# Shaping an antibody against ThiS

The target is the thiamine biosynthesis protein ThiS from Anaerococcus: MVLINGKEVKIKNEISLYEFLKENKFDPHFVAVEVNQELVKRENFKNFLVKDGYKVEVFSFVGGG

The starting binder is an antibody Fv: VH: QVQLVQSGAEVKKPGSSVKVSCKASGGSSSLDGASWVRQAPGQGLEWMGWIIPRFRMDNYAQKFQGRVIITADESSNTAYMELNSLKSEDTAVYYCAKAGLSTERGGQKYLYGIPEIWGQGTMVTVSS VL: DIVLTQTPLSLPVSLGDQASISCRSSQSLLNSLGEYDLHWYLQKPGQSPKLLIYKASNRASGVPDRFSGSGSGTDFTLKISRVEAEDLGVYFCSQDLVYHITTFGAGTKLELK

Modelled complex:
Amino acid sequence: MVLINGKEVKIKNEISLYEFLKENKFDPHFVAVEVNQELVKRENFKNFLVKDGYKVEVFSFVGGG
Amino acid sequence: QVQLVQSGAEVKKPGSSVKVSCKASGGSSSLDGASWVRQAPGQGLEWMGWIIPRFRMDNYAQKFQGRVIITADESSNTAYMELNSLKSEDTAVYYCAKAGLSTERGGQKYLYGIPEIWGQGTMVTVSS
Amino acid sequence: DIVLTQTPLSLPVSLGDQASISCRSSQSLLNSLGEYDLHWYLQKPGQSPKLLIYKASNRASGVPDRFSGSGSGTDFTLKISRVEAEDLGVYFCSQDLVYHITTFGAGTKLELK
Repeated sequence: MVLINGKEVKIKNEISLYEFLKENKFDPHFVAVEVNQELVKRENFKNFLVKDGYKVEVFSFVGGG
Repeated sequence: QVQLVQSGAEVKKPGSSVKVSCKASGGSSSLDGASWVRQAPGQGLEWMGWIIPRFRMDNYAQKFQGRVIITADESSNTAYMELNSLKSEDTAVYYCAKAGLSTERGGQKYLYGIPEIWGQGTMVTVSS
Repeated sequence: DIVLTQTPLSLPVSLGDQASISCRSSQSLLNSLGEYDLHWYLQKPGQSPKLLIYKASNRASGVPDRFSGSGSGTDFTLKISRVEAEDLGVYFCSQDLVYHITTFGAGTKLELK
């Protein structure tokens, strides 16, 4: 189980943070993300692996463009 | 209640630089994010940029790209605005304003952008 | 940049008058949450700006209920039901829709006749 903004979600295998965000209906281009209270820079989203037991906090920009 | 206290007034020559500080204090005195806005004498408000140190994010008005550097020191709850290559047109009062982090709505977290708390302003005069 | 056009630029009033200030945006200010990223500030002489209204219609903490904001899309209005002396000064609308890139209207000076 992985926590995303306090909500439990299942992952079968380790998955990139980029794909994890898309699966959970976030746009990876418009977010800031902390995993286990550590910032993950957006250029690293595709290389950062989300693993069972991780706590992911996603902060979205609110905007029209 | 949080207060923003800015460094004192400065008189500068054209071509020099100025660095204005903005320290958050009082209450829970975390500086989550800061915006910088200036106002030339008798003129309106002009946004310069913002910084959110927690996320290592910043943004600048296009007019100031390449001349302004906004930084923050989270350990001292202080933000800085440095404006380079000063011209007489840069004579203005420079304000910092606290831009906070998001609040949760509907199970989602959002980046905060609306400044509510403003510093007292710092007059920068550029004259030869 | 998103341009905000305020009208009028100067608004002479008597105390107790109603006052109405318009802000028009060059594009819709509707955000992804269905709110409008249009805000109002008052700057009294010699003071820093103070937030009055955020997201078109929400009064900031401590703002009297004689202040109200309304509007949608590109057209927004700030109203003061009964002008008091402490309401005099310059009113600015602002927007921060795209990545909190902020622009301001030119201001409306509320002043005694």

The site spans target strands carrying E34, E57, F59, S60 and F61, and a tail running through V62, G63 and G64. CDR-H2 covers the E34 side, CDR-H3 pairs with the backbone of S60, and CDR-L1 and CDR-L3 flank the tail.

H: and L: mark the heavy and light chains, each numbered sequentially; unprefixed residues are the target's. Every structure and outcome here is computed, and none is measured. Each step modifies the incumbent, the best design so far.

## Step 1: Y to W at position H:110, N to W at L:31, V to R at L:98

In the model, do these substitutions tighten or loosen the complex? They loosen it.

H:W110 keeps the tyrosine's contacts with S60 and V62, and L:R98, like the valine, has no steady partner. But L:W31 loses G63, and neighbouring L:S32 loses its backbone hydrogen bond there. Extra bulk may crowd the tail.

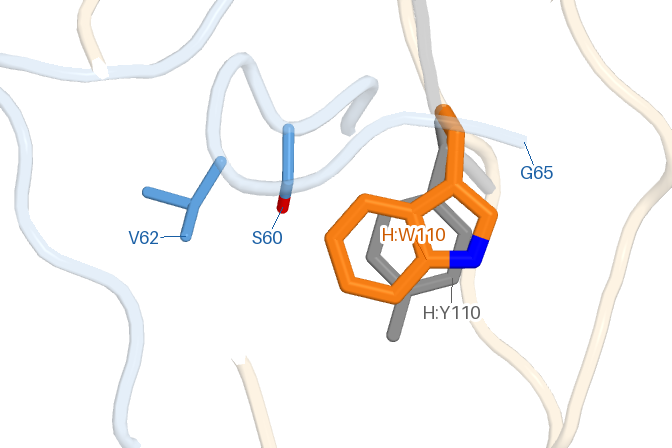
Y to W at H:110 near S60 and V62, with the old side chain gray, the new orange and target residues blue. The close-ups each come from a single predicted structure, whose polar contacts are dashed; the discussion ignores those that don't recur across predictions.

## Step 2: R to D at position H:54, K to W at H:109, S to A at L:32

True or false: this costs predicted binding. True, a great deal.

The variant cannot be placed reliably, so its contacts are unknown. The substitutions remove two salt bridges, H:R54 to E34 and H:K109 to E57, and an aspartate might repel E34. The incumbent stays.

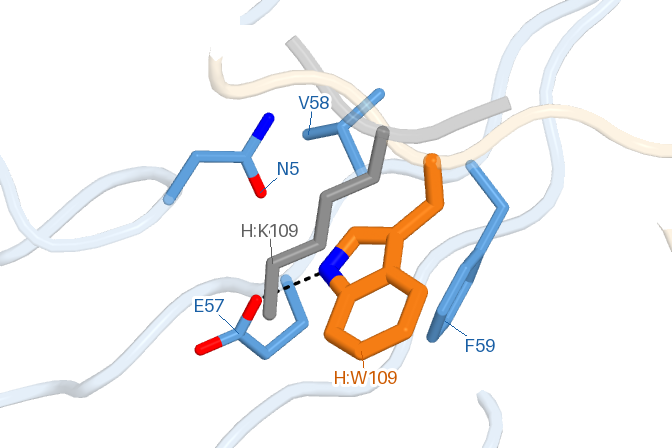
K to W at H:109, with N5, E57 and F59.

## Step 3: M to L at position H:57, K to T at H:109, L to T at L:97

Is this a predicted improvement or a regression? A regression.

H:L57 still meets F61. H:T109 keeps F59 and the S60 backbone bond but gives up the E57 salt bridge, while L:T97 trades packing against G63 and G64 for a backbone bond to G64. Two smaller side chains probably cover too little.

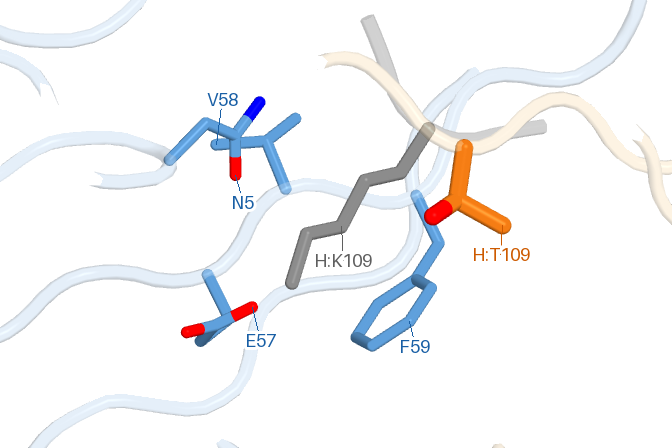
K to T at H:109, with E57 and F59.

## Step 4: N to V at position L:31, L to A at L:97, Y to R at L:99

How does predicted binding shift, if at all? It shifts downward.

The old residues hold V62, G63, G64, F30 and F61 between them; none of the replacements finds a lasting contact. L:D37 gains a hydrogen bond to G63, apparently too little to offset the light chain's lost grip.

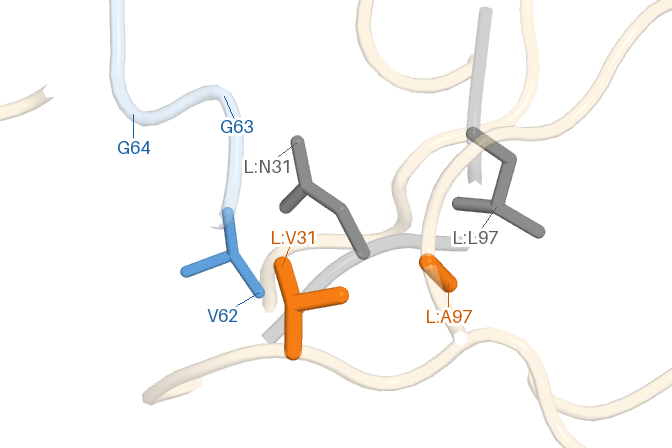
L to A at L:97 and N to V at L:31, with V62, G63 and G64.

## Step 5: Y to F at position L:99, H to L at L:100

Does this variant lose predicted affinity? No, it gains, and becomes the incumbent.

In CDR-L3, L:F99 keeps F61 but drops F30, and L:L100 loses the histidine's contact with F61. Elsewhere, H:Y112 reaches V62 and L:S32 adds a hydrogen bond to G63. Less polar side chains may suit this aromatic patch, though the contacts offer no clear explanation.

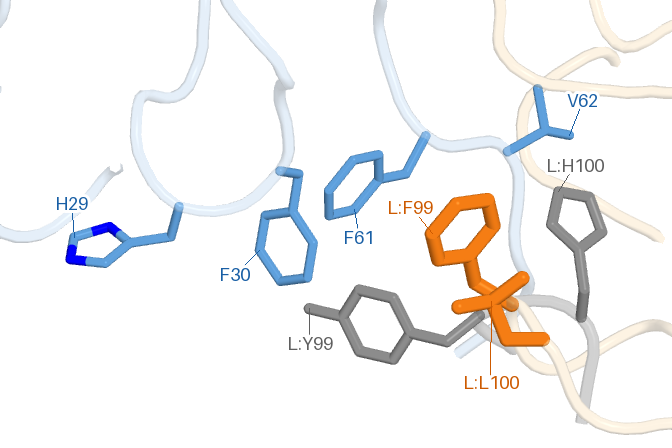
Y to F at L:99 and H to L at L:100, with F30 and F61.

## Step 6: K to Q at position H:109, Y to N at H:110, S to V at L:32

Is modelled complex formation favoured or disfavoured? Strongly disfavoured.

No trustworthy binding arrangement emerges. The substitutions remove the charge facing E57, the ring against S60 and V62, and a hydroxyl bonding to G63; any of these could matter.

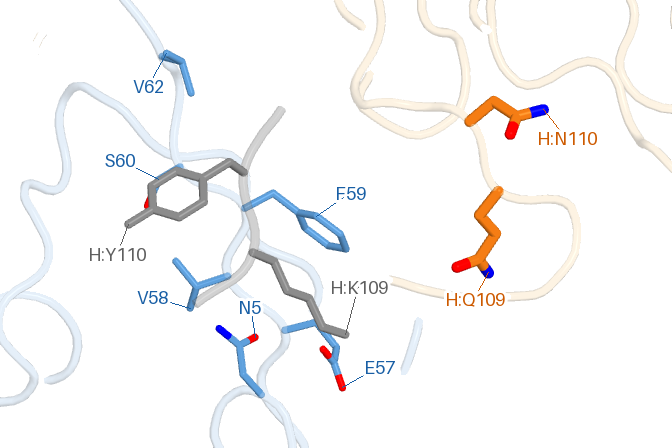
K to Q at H:109 and Y to N at H:110, laid onto the earlier pose beside E57, F59, S60 and V62.

## Step 7: S to I at position H:102, L to I at H:111, S to F at L:32

Does the modelled complex tighten or loosen? It tightens, and all three substitutions carry forward.

In CDR-H3, H:I102 reaches F59 where serine had no steady contact, and H:I111 preserves the leucine's packing and S60 bond. L:F32 keeps the backbone bond to G63 while lying against V62 and G63. H:R54 also meets F59 now. Fuller nonpolar coverage is the likely benefit.

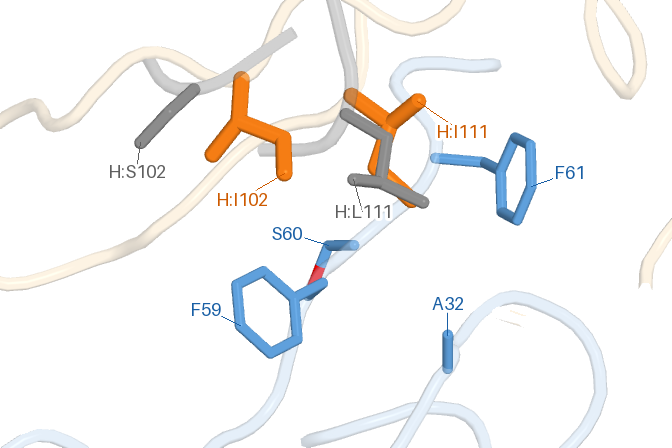
L to I at H:111 and S to I at H:102, with F59, S60 and F61.

## Step 8: R to S at position H:54, F to V at H:55, L to S at L:30

True or false: predicted binding suffers. True, severely.

H:S54 abandons both the E34 salt bridge and F59, and H:V55 keeps F59 but loses A32 and L39. L:L30 had only grazed G64. The binder shifts on the target, suggesting that the large CDR-H2 side chains anchor it.

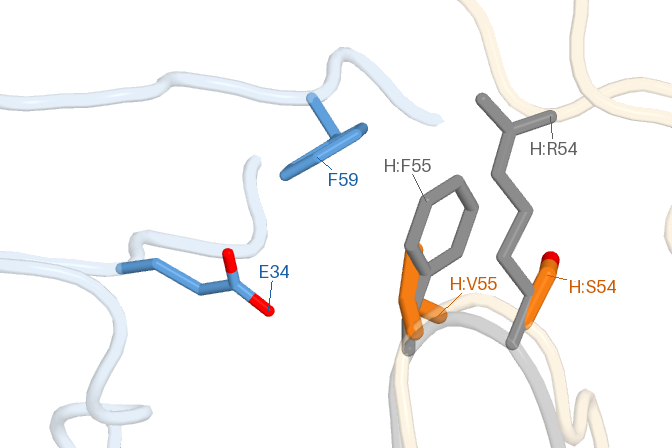
F to V at H:55 and R to S at H:54 near E34 and F59, with the old binder laid onto the new pose.

## Step 9: R to K at position H:56, F to Y at L:32, F to Y at L:99

In the predictions, is this an improvement or a regression? Neither; it performs about on par, and the incumbent stays.

H:K56 still rests on L39. L:Y32 moves its backbone bond from G63 to V62, and L:Y99 exchanges contact with R42 for a hydrogen bond to the H29 backbone. Both aromatic positions appear to tolerate a hydroxyl.

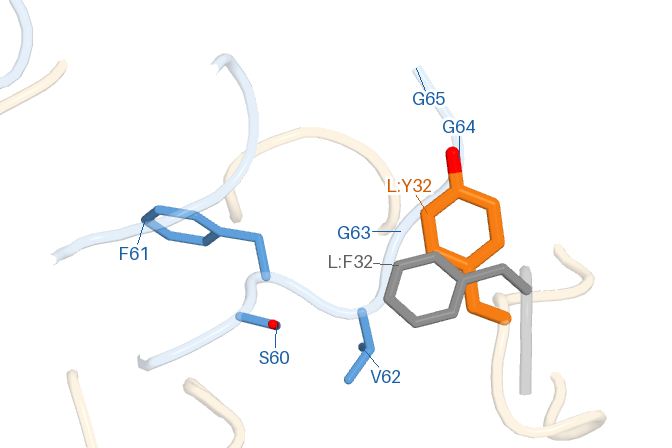
F to Y at L:32, with V62, G63 and G64.

## Step 10: F to V at position H:55, Y to L at H:110, F to M at L:32

Which way does computed binding move? Sharply downward.

Three rings disappear. H:V55 loses L39, H:L110 loses S60, and L:M32 touches S60 in place of V62 and G63, without the backbone bond. Aliphatic side chains seem to cover these surfaces less well, though the three effects cannot be separated.

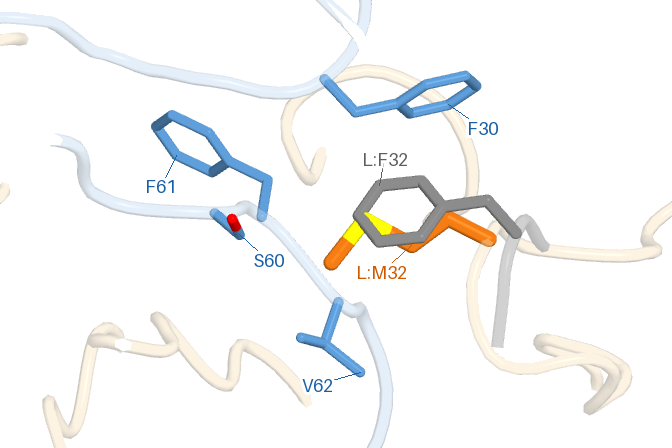
F to M at L:32 near S60, F61 and V62, with the old binder laid onto the new pose.

## Step 11: G to P at position H:100, K to Y at H:109, L to F at L:97

Is predicted affinity lost? No, it rises, making this the incumbent.

H:Y109 gives up the E57 salt bridge but keeps F59 and the S60 bond and adds packing on N5, so that charge pair is evidently dispensable. L:F97 still covers G63 and G64 and gains a backbone bond to G64; glycines let a flat ring approach closely. H:P100 has no steady target contact but might stiffen CDR-H3.

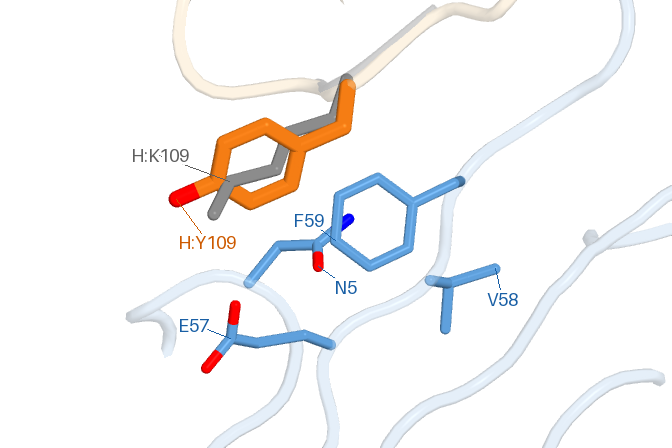
K to Y at H:109, with N5, E57 and F59.

## Step 12: I to V at position H:52, R to G at H:54

Does the model favour or disfavour complex formation? It disfavours it heavily.

The shorter H:V52 no longer reaches F61, and H:G54 has no side chain for E34 or F59. H:M57 also loses A32 and R42, suggesting a wider loosening of CDR-H2.

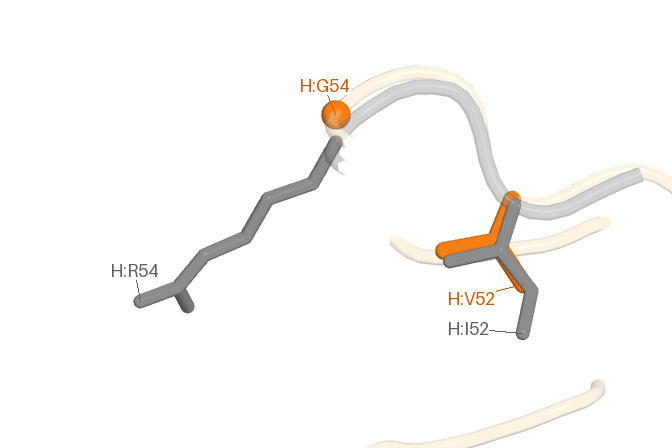
R to G at H:54 and I to V at H:52, with the old binder laid onto the new pose and no target residue close enough to draw.

## Step 13: R to S at position H:54, I to M at H:102

Is the computed complex tighter or looser? Looser.

H:M102 meets F59 as isoleucine does, whereas H:S54 loses E34 and F59 and merely brushes L39. The missing arginine, which offers both charge and a long packing surface, is the likelier cause.

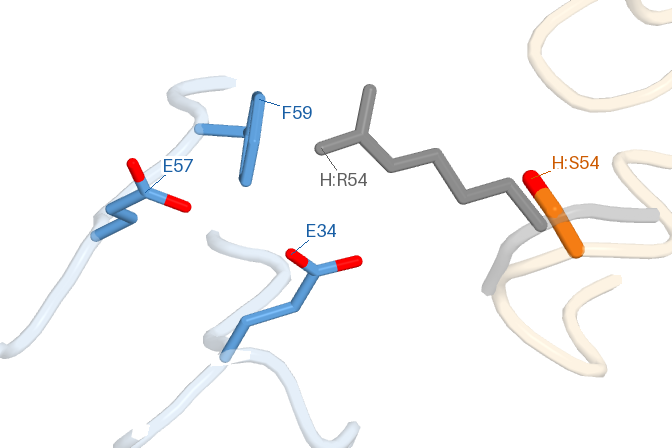
R to S at H:54, with E34 and F59.

## Step 14: Y to K at position H:109, I to P at H:111, F to S at L:32

True or false: this weakens predicted binding. True, greatly.

H:K109 restores the E57 salt bridge. However, H:P111 retains only F61, losing F59 and the backbone bonds to S60 and V62, and L:S32 loses the G63 bond. Proline has no backbone NH to donate, so it probably disrupts the pairing.

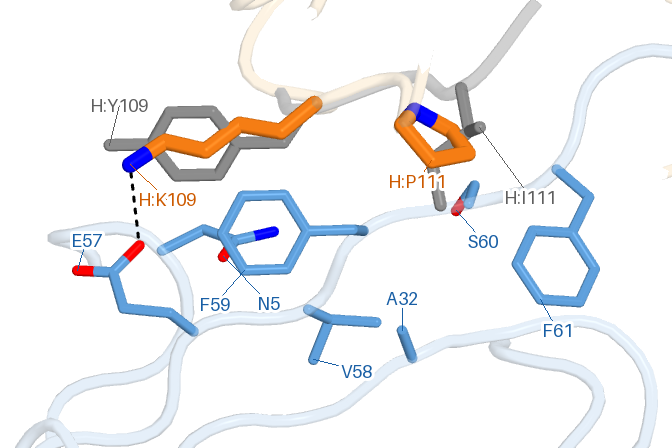
Y to K at H:109 and I to P at H:111, with E57, F59, S60 and F61.

## Step 15: F to R at position H:55, Y to I at H:109, F to L at L:97

Does the model see an improvement or a regression? A large regression.

H:R55 forms salt bridges with E34 and E57 but leaves A32 and L39, and H:R54 loses its own bridge as the binder shifts. H:I109 keeps the tyrosine's contacts, while L:L97 leaves the glycines for F30. New charge pairs apparently cannot replace the lost packing.

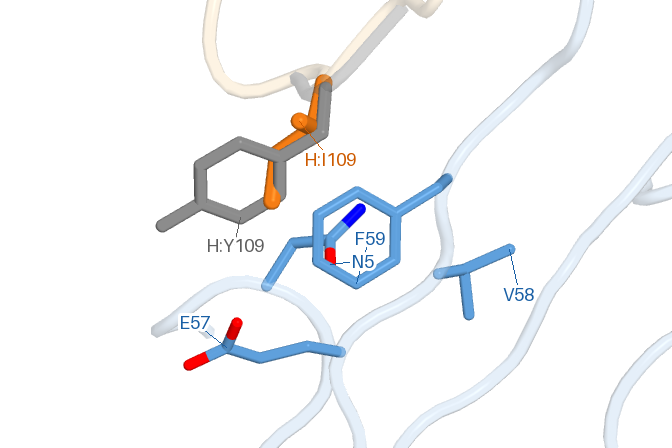
Y to I at H:109, with N5 and F59.

## The resulting design

The best design comes from step 11 and combines the substitutions of steps 5, 7 and 11. It is predicted to bind far better than the start, with a confidently modelled interface.

Its sequence is: VH: QVQLVQSGAEVKKPGSSVKVSCKASGGSSSLDGASWVRQAPGQGLEWMGWIIPRFRMDNYAQKFQGRVIITADESSNTAYMELNSLKSEDTAVYYCAKAPLITERGGQYYIYGIPEIWGQGTMVTVSS VL: DIVLTQTPLSLPVSLGDQASISCRSSQSLLNFLGEYDLHWYLQKPGQSPKLLIYKASNRASGVPDRFSGSGSGTDFTLKISRVEAEDLGVYFCSQDFVFLITTFGAGTKLELK

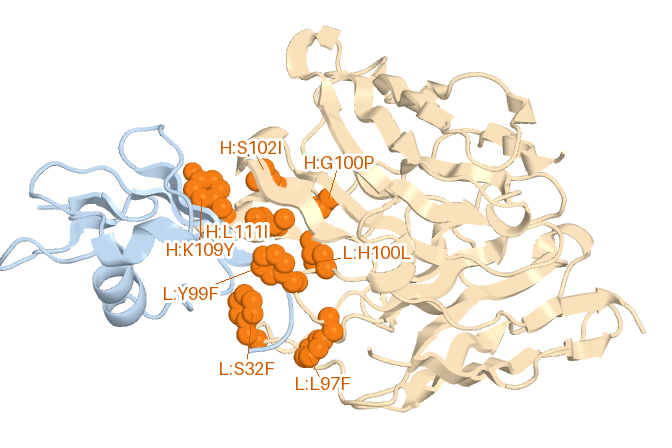
The final complex, with the target pale blue, the binder pale orange and side chains that differ from the start as orange spheres.

## What this target wants

The predictions favour nonpolar coverage of F59 and F61, anchored by arginine at H:54 against E34 and phenylalanine at H:55 over A32 and L39. In CDR-H3, they favour isoleucine at H:102, tyrosines at H:109 and H:110, and an aliphatic residue at H:111 whose backbone can pair with S60. On the light chain, they favour rings at L:32 and L:97 beside the glycine tail, and at L:99 against F30 and F61.

They disfavour shrinking H:54 or H:55, placing proline at H:111, and trading packing for extra salt bridges. Because every step changes several residues, these preferences remain inferences from combinations.